# Side-chain changes in a minibinder directed at an HPt domain

A histidine, the only one in the sequence shown, lies in the helical site considered here. The target is an HPt domain-containing protein from the Bacteroidota/Chlorobiota group, and the binder is an 83-residue minibinder. No binder described here has been made or assayed; structures and outcomes alike are computed.

Target sequence, possibly a single domain of the protein: MKTPYNYKFINTEYLYGVSENNDFLKKIFSLFKEQVQTLKKELPEFLNTKNYEDLAELIHKAKSSISIFGMTEQAESLKLLEKDIRNSLNPETYKDRIFDFISDCENAVSEIKILENTLS

Starting binder: EELVTFRFSRKNVRKLAKIAKKILSGDEEYEDADLPEDVYDYLIEVDETTDSEEVDITASSDDFFAVIGILAYVKNGEDFLLN

Predicted structure:
Amino acid sequence: MKTPYNYKFINTEYLYGVSENNDFLKKIFSLFKEQVQTLKKELPEFLNTKNYEDLAELIHKAKSSISIFGMTEQAESLKLLEKDIRNSLNPETYKDRIFDFISDCENAVSEIKILENTLS
Amino acid sequence: EELVTFRFSRKNVRKLAKIAKKILSGDEEYEDADLPEDVYDYLIEVDETTDSEEVDITASSDDFFAVIGILAYVKNGEDFLLN
């Protein structure tokens, strides 16, 4: 009896509710991997340069992307972070919240690669 | 940003446009949905103007994720199948 991989960051049931077409899913995975590279570069850049308007916009876009993967806790965290940034609240917390999110995205990409290997 | 093209069935475009209209109208069921209004306006326009059984939609990957992510976010687990 085989022990299946236990996905901790992505929700595979949620994702299969979006699509069961493997080619479509693989395209979504590819686009998300590219977006994570952009997030890793630009989130720290906008934070370090205090470009809060672009920071909030990028966080807004990232929230949409991770929602496809059922990353509900991360999406809620980004919703609260975006709200704080747009209202100029709690700026001392942004760095840790952003880097925690980047770490979660990297872990999600690792899980996506595992899932991708199981598709036809 | 880089543009991508996805092929949707006309039925799926209509479904996406219908949900987009509910989100844009502020339906209480969708009050927590984040809404990229220009993306949803585009979907509604495509739904109103296309006569093809399949529709190619070209947008940035960010805009595409905004559409799919918002609609997938709504009502967790609602049947949302794309081509």

In the starting model, Val4 and Phe6 on the binder's first strand lie against target Leu31, and Phe6 also meets target Phe24 and Lys27. From the binder's third helix, Phe65 contacts target Leu31, Phe32, Ser65 and Ile68, while Asp62 forms a salt bridge with target Lys61. Each candidate is built from and compared with the current lead, the best design up to that point.

## F64I+L81D

Tighter binding to the target is computed for F64I+L81D. Binder position 64, in the third helix, has no lasting target contact as either residue. In the binder's terminal loop, Leu81 has none either, whereas Asp81 grazes target Lys63, Ser67 and Lys79. The binder also shifts, and its Glu2 no longer lies near the like-charged target Glu34. Better charge matching may contribute, although neither change is examined alone. Both are carried forward.

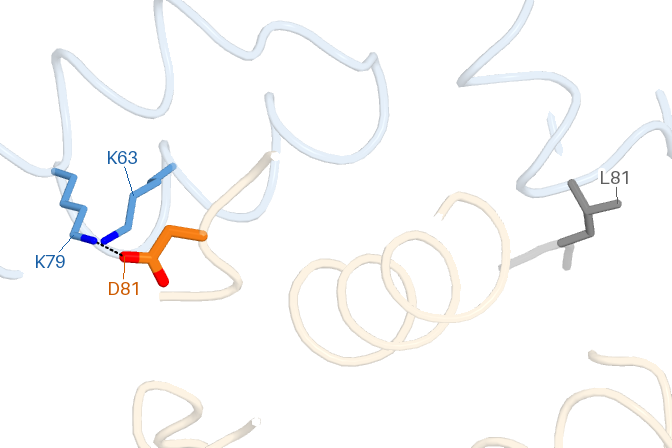
L81D beside target Lys63 and Lys79, with the old binder overlaid on the new pose; the old side chain is gray, the new one orange and target residues blue. The close-ups each come from a single predicted structure, whose polar contacts are dashed; some don't hold up in repeat predictions, and the text doesn't count them.

## F6Y+D81F

For F6Y+D81F, the predicted verdict is much worse. In the current lead, binder Phe6 rests on target Phe24, Lys27, Ile28 and Leu31, and binder Asp81 lies near target lysines. The candidate cannot be placed reliably, so its contacts are unknown. A hydroxyl may be costly on this largely nonpolar patch, or the lost carboxylate may matter. Neither change is kept.

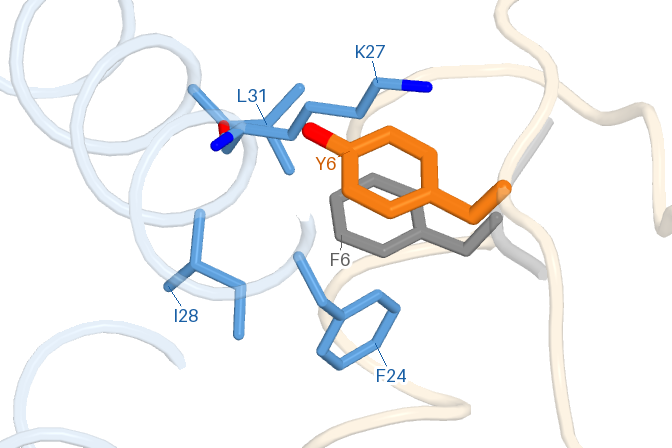
F6Y with target Phe24, Lys27, Ile28 and Leu31.

## S61T+F80L

If S61T+F80L were made, binding would probably be about the same. Ser61 in the binder's third helix contacts target Leu31, and Phe80 in its terminal loop contacts target Tyr14 and Ser67. Neither replacement stays in touch with the target, which suggests that these contacts add little in this design. The current lead stands.

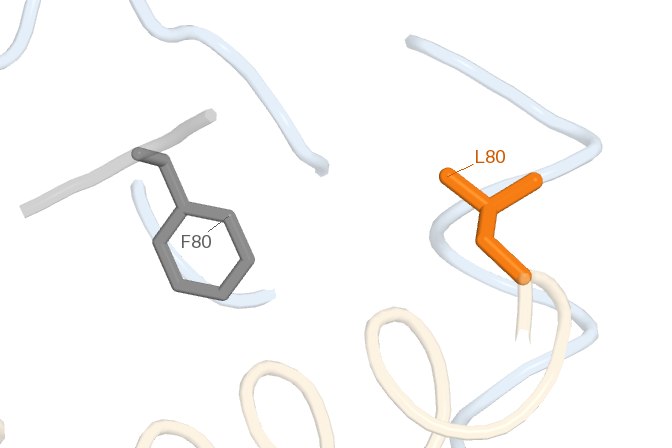
F80L, with the old binder overlaid on the new pose and no target residue near enough to draw.

## F65H

Against the current lead, F65H is predicted to give a poorer binder. Histidine at this helical position retains the contacts with target Leu31, Ser65 and Ile68 but loses target Phe32. The smaller, more polar ring probably suits this mostly hydrophobic surface less well. Binder Phe65 stays.

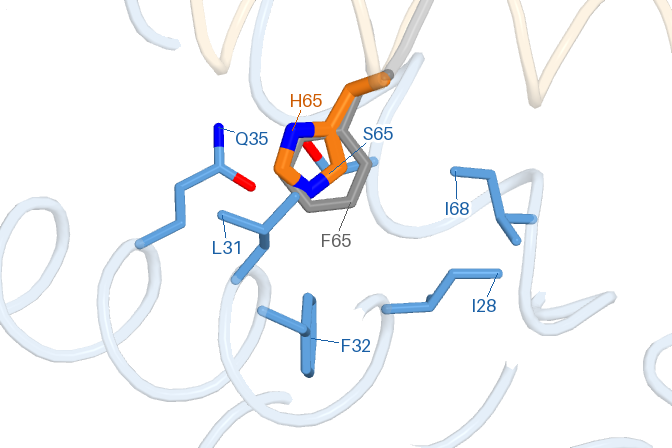
F65H among target Ile28, Leu31, Phe32, Gln35, Ser65 and Ile68.

## R7T

The affinity of the R7T variant is estimated to be close to that of the current lead. At this position on the binder's first strand, arginine and threonine alike only brush target Phe24, so length and charge appear to matter little. The change is not adopted.

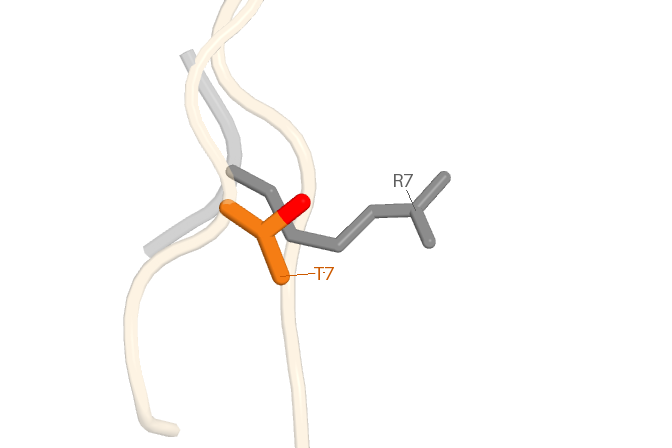
R7T, with no target residue close enough to be shown.

## F8V+F80M

The modelled grip of the F8V+F80M variant loosens. On the binder's first strand, Val8 gives up the contact of Phe8 with target Phe24, and in the loop Met80 loses target Tyr14 and Ser67. Binder Phe6 also comes away from target Lys27, Ile28 and Leu31. Since losing the Phe80 contacts is tolerated in S61T+F80L, the strand is the likelier cause, though F8V is not isolated. Both changes are dropped.

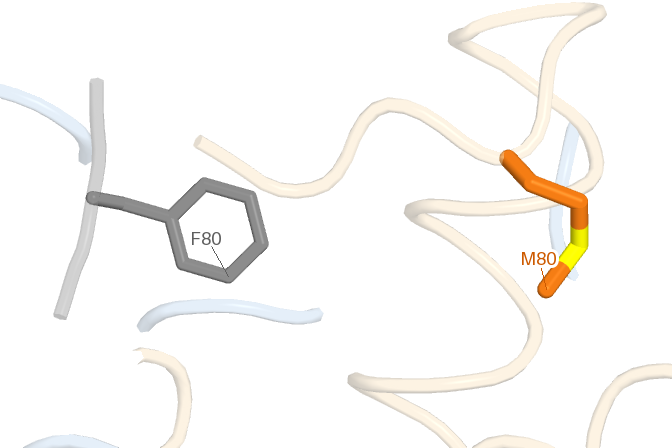
F80M, with the old binder superposed on the new pose and no target residue within drawing range.

## F6V+L82E

Computation gives much tighter binding for F6V+L82E. Binder Val6 keeps target Phe24, Lys27 and Ile28 but no longer reaches Leu31. In the terminal loop, Glu82 loses the faint contact of Leu82 with target Ser64. Elsewhere, binder Asn12 gains a hydrogen bond to the backbone of target Val18, and binder Leu71 settles against that valine. Binder Lys75 loses its hold on Val18, and binder Asn76 its hydrogen bond to the backbone of target Tyr14.

Valine favors strands and may let the binder seat better, but the gain cannot be assigned to either change. Both enter the current lead.

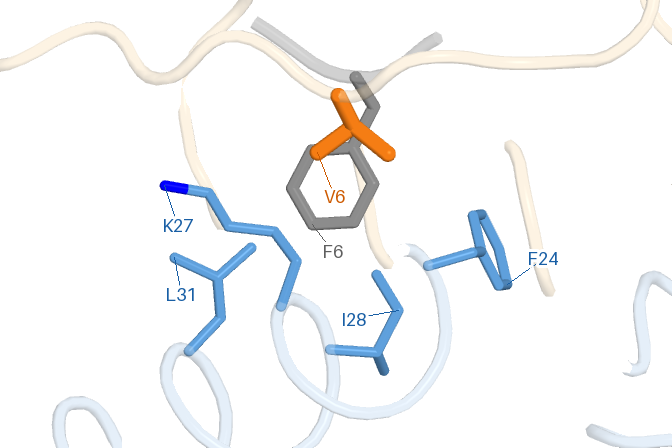
F6V alongside target Phe24, Lys27, Ile28 and Leu31.

## F65S+K75H

The computed call on F65S+K75H is far worse. Binder Phe65 now spans target Leu31, Phe32, Gln35, Ser64, Ser65 and Ile68, whereas serine offers only a hydrogen bond to Gln35. Farther along the helix, binder His75 keeps the contact of Lys75 with target Gly17 and hydrogen-bonds to its backbone. Binder Ser61 also bonds to target Gln35, while binder Val6 loses target Ile28. The new hydrogen bonds apparently cannot repay the loss of a buried ring, and the pair is discarded.

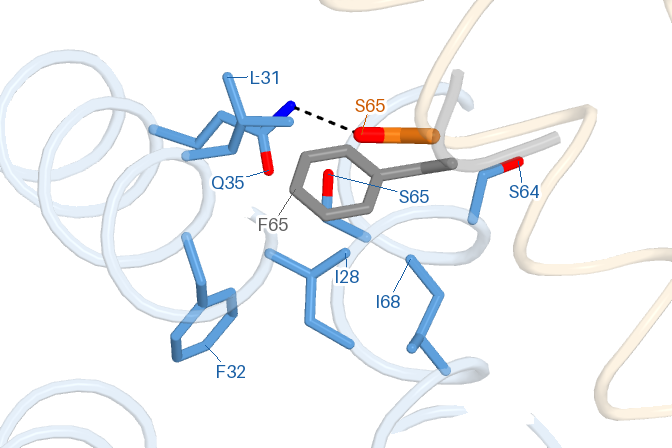
F65S with target Ile28, Leu31, Phe32, Gln35, Ser64, Ser65 and Ile68.

## F65L+A72L

Were F65L+A72L made, binding would probably be compromised. Binder Leu65 retains only target Leu31 and Ser65. On the same helix, Leu72 extends the contact of Ala72 with target Tyr14 to Val18 and Ile68. Binder Ile64 reaches target Leu31 and binder Asp32 forms a salt bridge with target Lys63, but binder Asp34 approaches the like-charged target Glu57. Hydrophobicity alone may be insufficient at binder position 65, though Leu72 could share the blame. Neither change is retained.

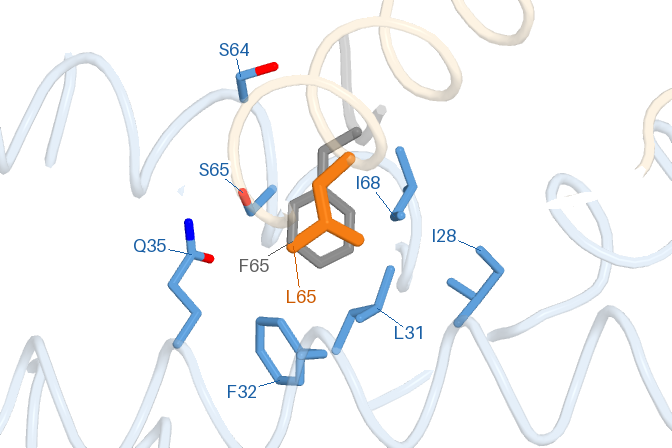
F65L amid target Ile28, Leu31, Phe32, Gln35, Ser64, Ser65 and Ile68.

## V6A+A72L

Relative to the current lead, V6A+A72L is predicted to leave a much poorer binder. Binder Val6 covers target Phe24, Lys27 and Ile28, but alanine merely skims Phe24. Binder Leu72 again reaches target Tyr14, Val18 and Ile68, and binder Phe65 loses target Gln35. Alanine is plausibly too small for the strand patch, and the bulkier residue 72 may disturb the seating of the helix. The current lead is unchanged.

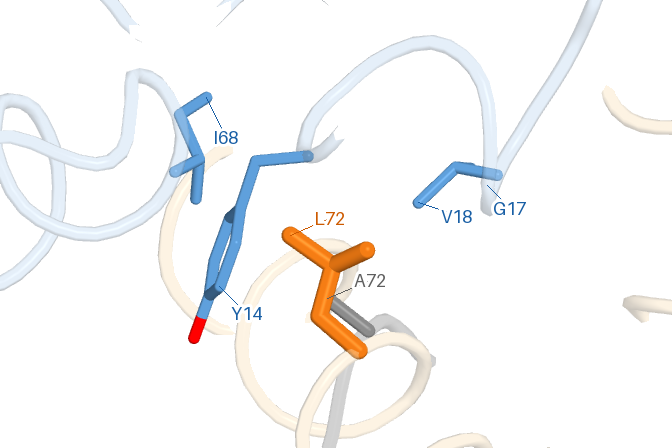
A72L with target Tyr14, Gly17, Val18 and Ile68.

## D34N+F65I

The estimated affinity of D34N+F65I is far below that of the current lead. Asp34, in a binder loop, lies against target His60 and hydrogen-bonds to it, whereas Asn34 only grazes target Ser64. Binder Ile65 keeps target Ser64 and Ser65 but loses Leu31, Phe32, Gln35 and Ile68. A branched aliphatic side chain seems to lack the reach of the ring, and losing the histidine contact may add to the cost. The pair is set aside.

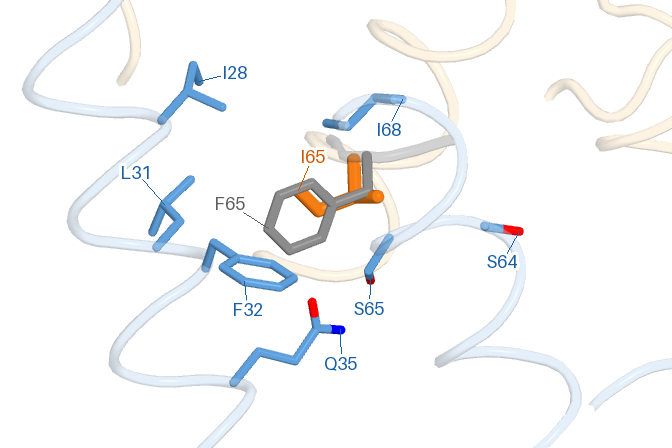
F65I facing target Ile28, Leu31, Phe32, Gln35, Ser64, Ser65 and Ile68.

## I68K+K75N

With I68K+K75N, the predicted grip on the target loosens sharply. In the current lead's third helix, Ile68 sits against target Phe24, Ile28 and Ile68, and Lys75 against target Gly17. No dependable arrangement of the new complex emerges. Placing a charge among nonpolar side chains is a likely penalty, but there are no new contacts to confirm this or to clear K75N. Neither change goes forward.

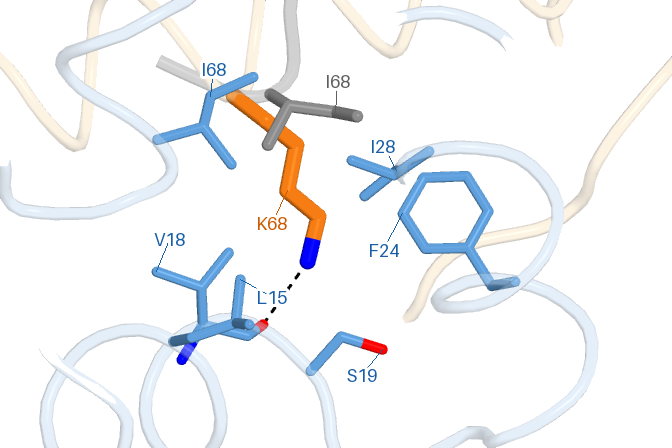
Binder I68K with target Leu15, Val18, Ser19, Phe24, Ile28 and Ile68.

## N76F

For N76F, the computed binding is tighter. Asn76, in the binder's third helix, hardly reaches target Tyr14, whereas phenylalanine lies across target Glu13, Tyr14 and Gly17. Nearby, binder Lys75 gains a hydrogen bond to the backbone of Gly17, binder Asp79 bonds through its own backbone to Tyr14, and binder Phe80 comes against that tyrosine. Because glycine has no side chain, the target helix probably offers a shallow surface that suits a flat ring. N76F joins the current lead.

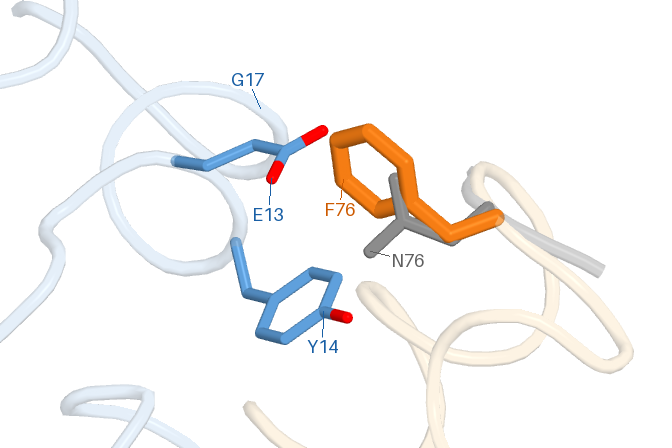
N76F next to target Glu13, Tyr14 and Gly17.

## S61Q+E78K

The prediction for S61Q+E78K is no appreciable difference. Binder Ser61 only brushes target Leu31, while Gln61 rests on it and hydrogen-bonds to its backbone. Binder loop position 78 has no persistent contact with either charge. The cost of ordering and desolvating glutamine may offset its new bond. The changes are not taken up.

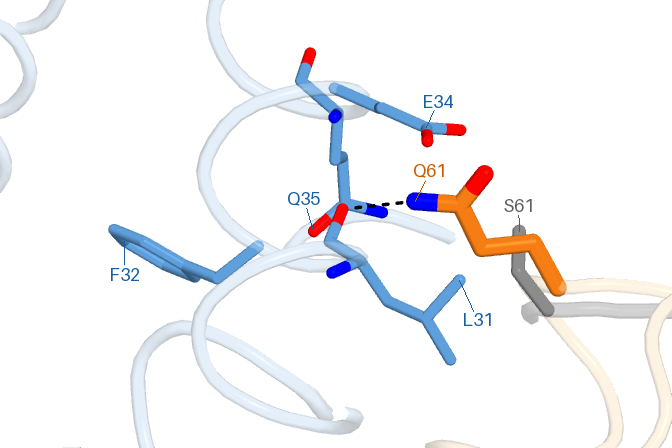
S61Q near target Leu31, Phe32, Glu34 and Gln35.

## I68V+D79E

If I68V+D79E were introduced, binding would be expected to suffer. Binder Ile68 contacts target Val18, Phe24, Ile28 and Ile68, of which valine keeps only the last. In the binder loop, Glu79 lacks the backbone hydrogen bond of Asp79 to target Tyr14. Binder Val6 also loses target Ile28, and target Gly17 loses its hydrogen bond from binder Lys75 and its contact with binder Phe76. The shorter valine may underfill the interface, although the changes are not separated. Both are rejected.

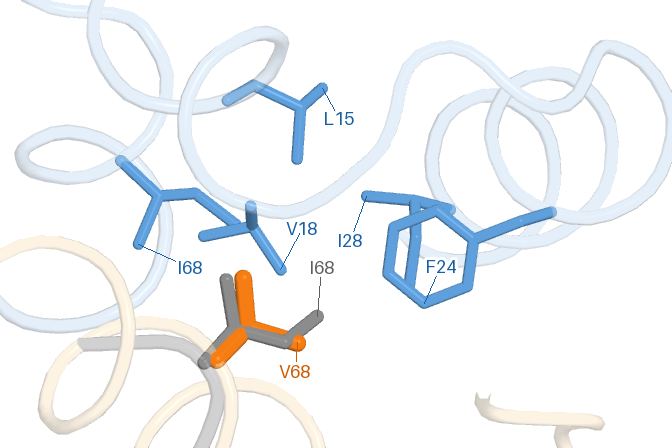
Binder I68V with target Leu15, Val18, Phe24, Ile28 and Ile68.

## D79K

Compared with the current lead, D79K is predicted to leave binding essentially unchanged. Lysine in this binder loop preserves the backbone hydrogen bond to target Tyr14, leans on that residue and adds a salt bridge to target Glu13. Salt bridges exposed to water often yield little, which may apply here. Binder Asp79 remains.

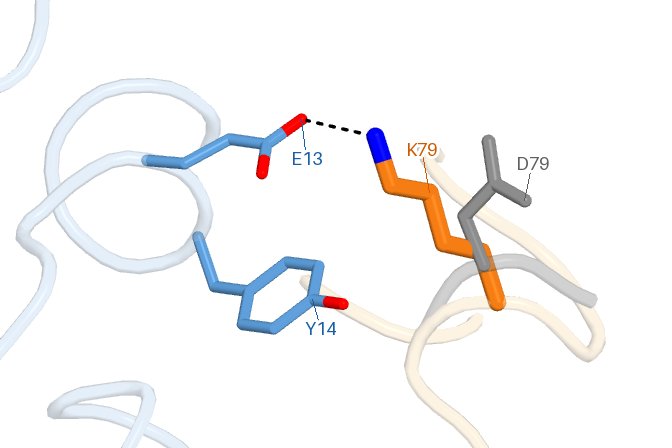
D79K beside target Glu13 and Tyr14.

## F6V+F64I+N76F+L81D+L82E

The best design overall is the N76F candidate, which inherits F64I+L81D and F6V+L82E. It is predicted to bind far better than the starting binder, and its interface is modelled with confidence.

Final binder: EELVTVRFSRKNVRKLAKIAKKILSGDEEYEDADLPEDVYDYLIEVDETTDSEEVDITASSDDIFAVIGILAYVKFGEDFDEN

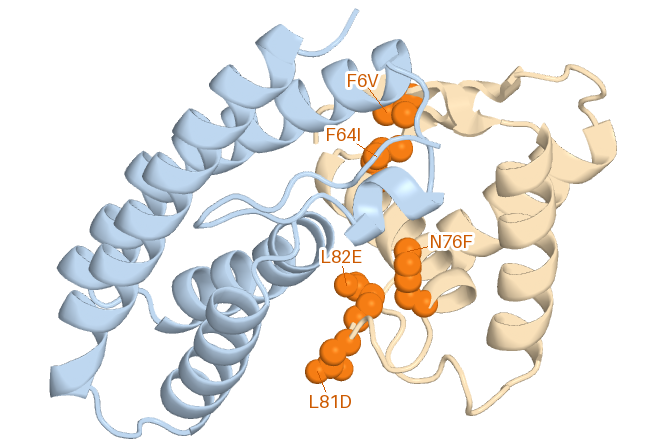
The whole final complex, with the target in pale blue, the binder in pale orange and side chains that differ from the start as orange spheres.

## What the target wants from a binder

The predictions favor a nonpolar core supplied by the binder's third helix: phenylalanine at position 65, reaching target Leu31 and Phe32, and isoleucine at 68, covering target Val18, Phe24 and Ile28. Every candidate that replaces either fares worse, although only F65H is examined alone. Phenylalanine at binder position 76, over target Tyr14 and Gly17, is the one gain traceable to a single change.

On the binder's first strand, the favored design has a medium-sized hydrophobic residue, Val6, with Phe8 beside it on target Phe24. It also keeps binder Asp34 against target His60 and a small residue at binder position 72. These preferences rest on paired changes and are less certain.

The predictions argue against shrinking the core side chains or making them polar or charged, and more tentatively against alanine or tyrosine at binder position 6. Extra polar contacts from binder positions 61 and 79 bring no evident benefit, so well-fitted hydrophobic side chains appear to matter more.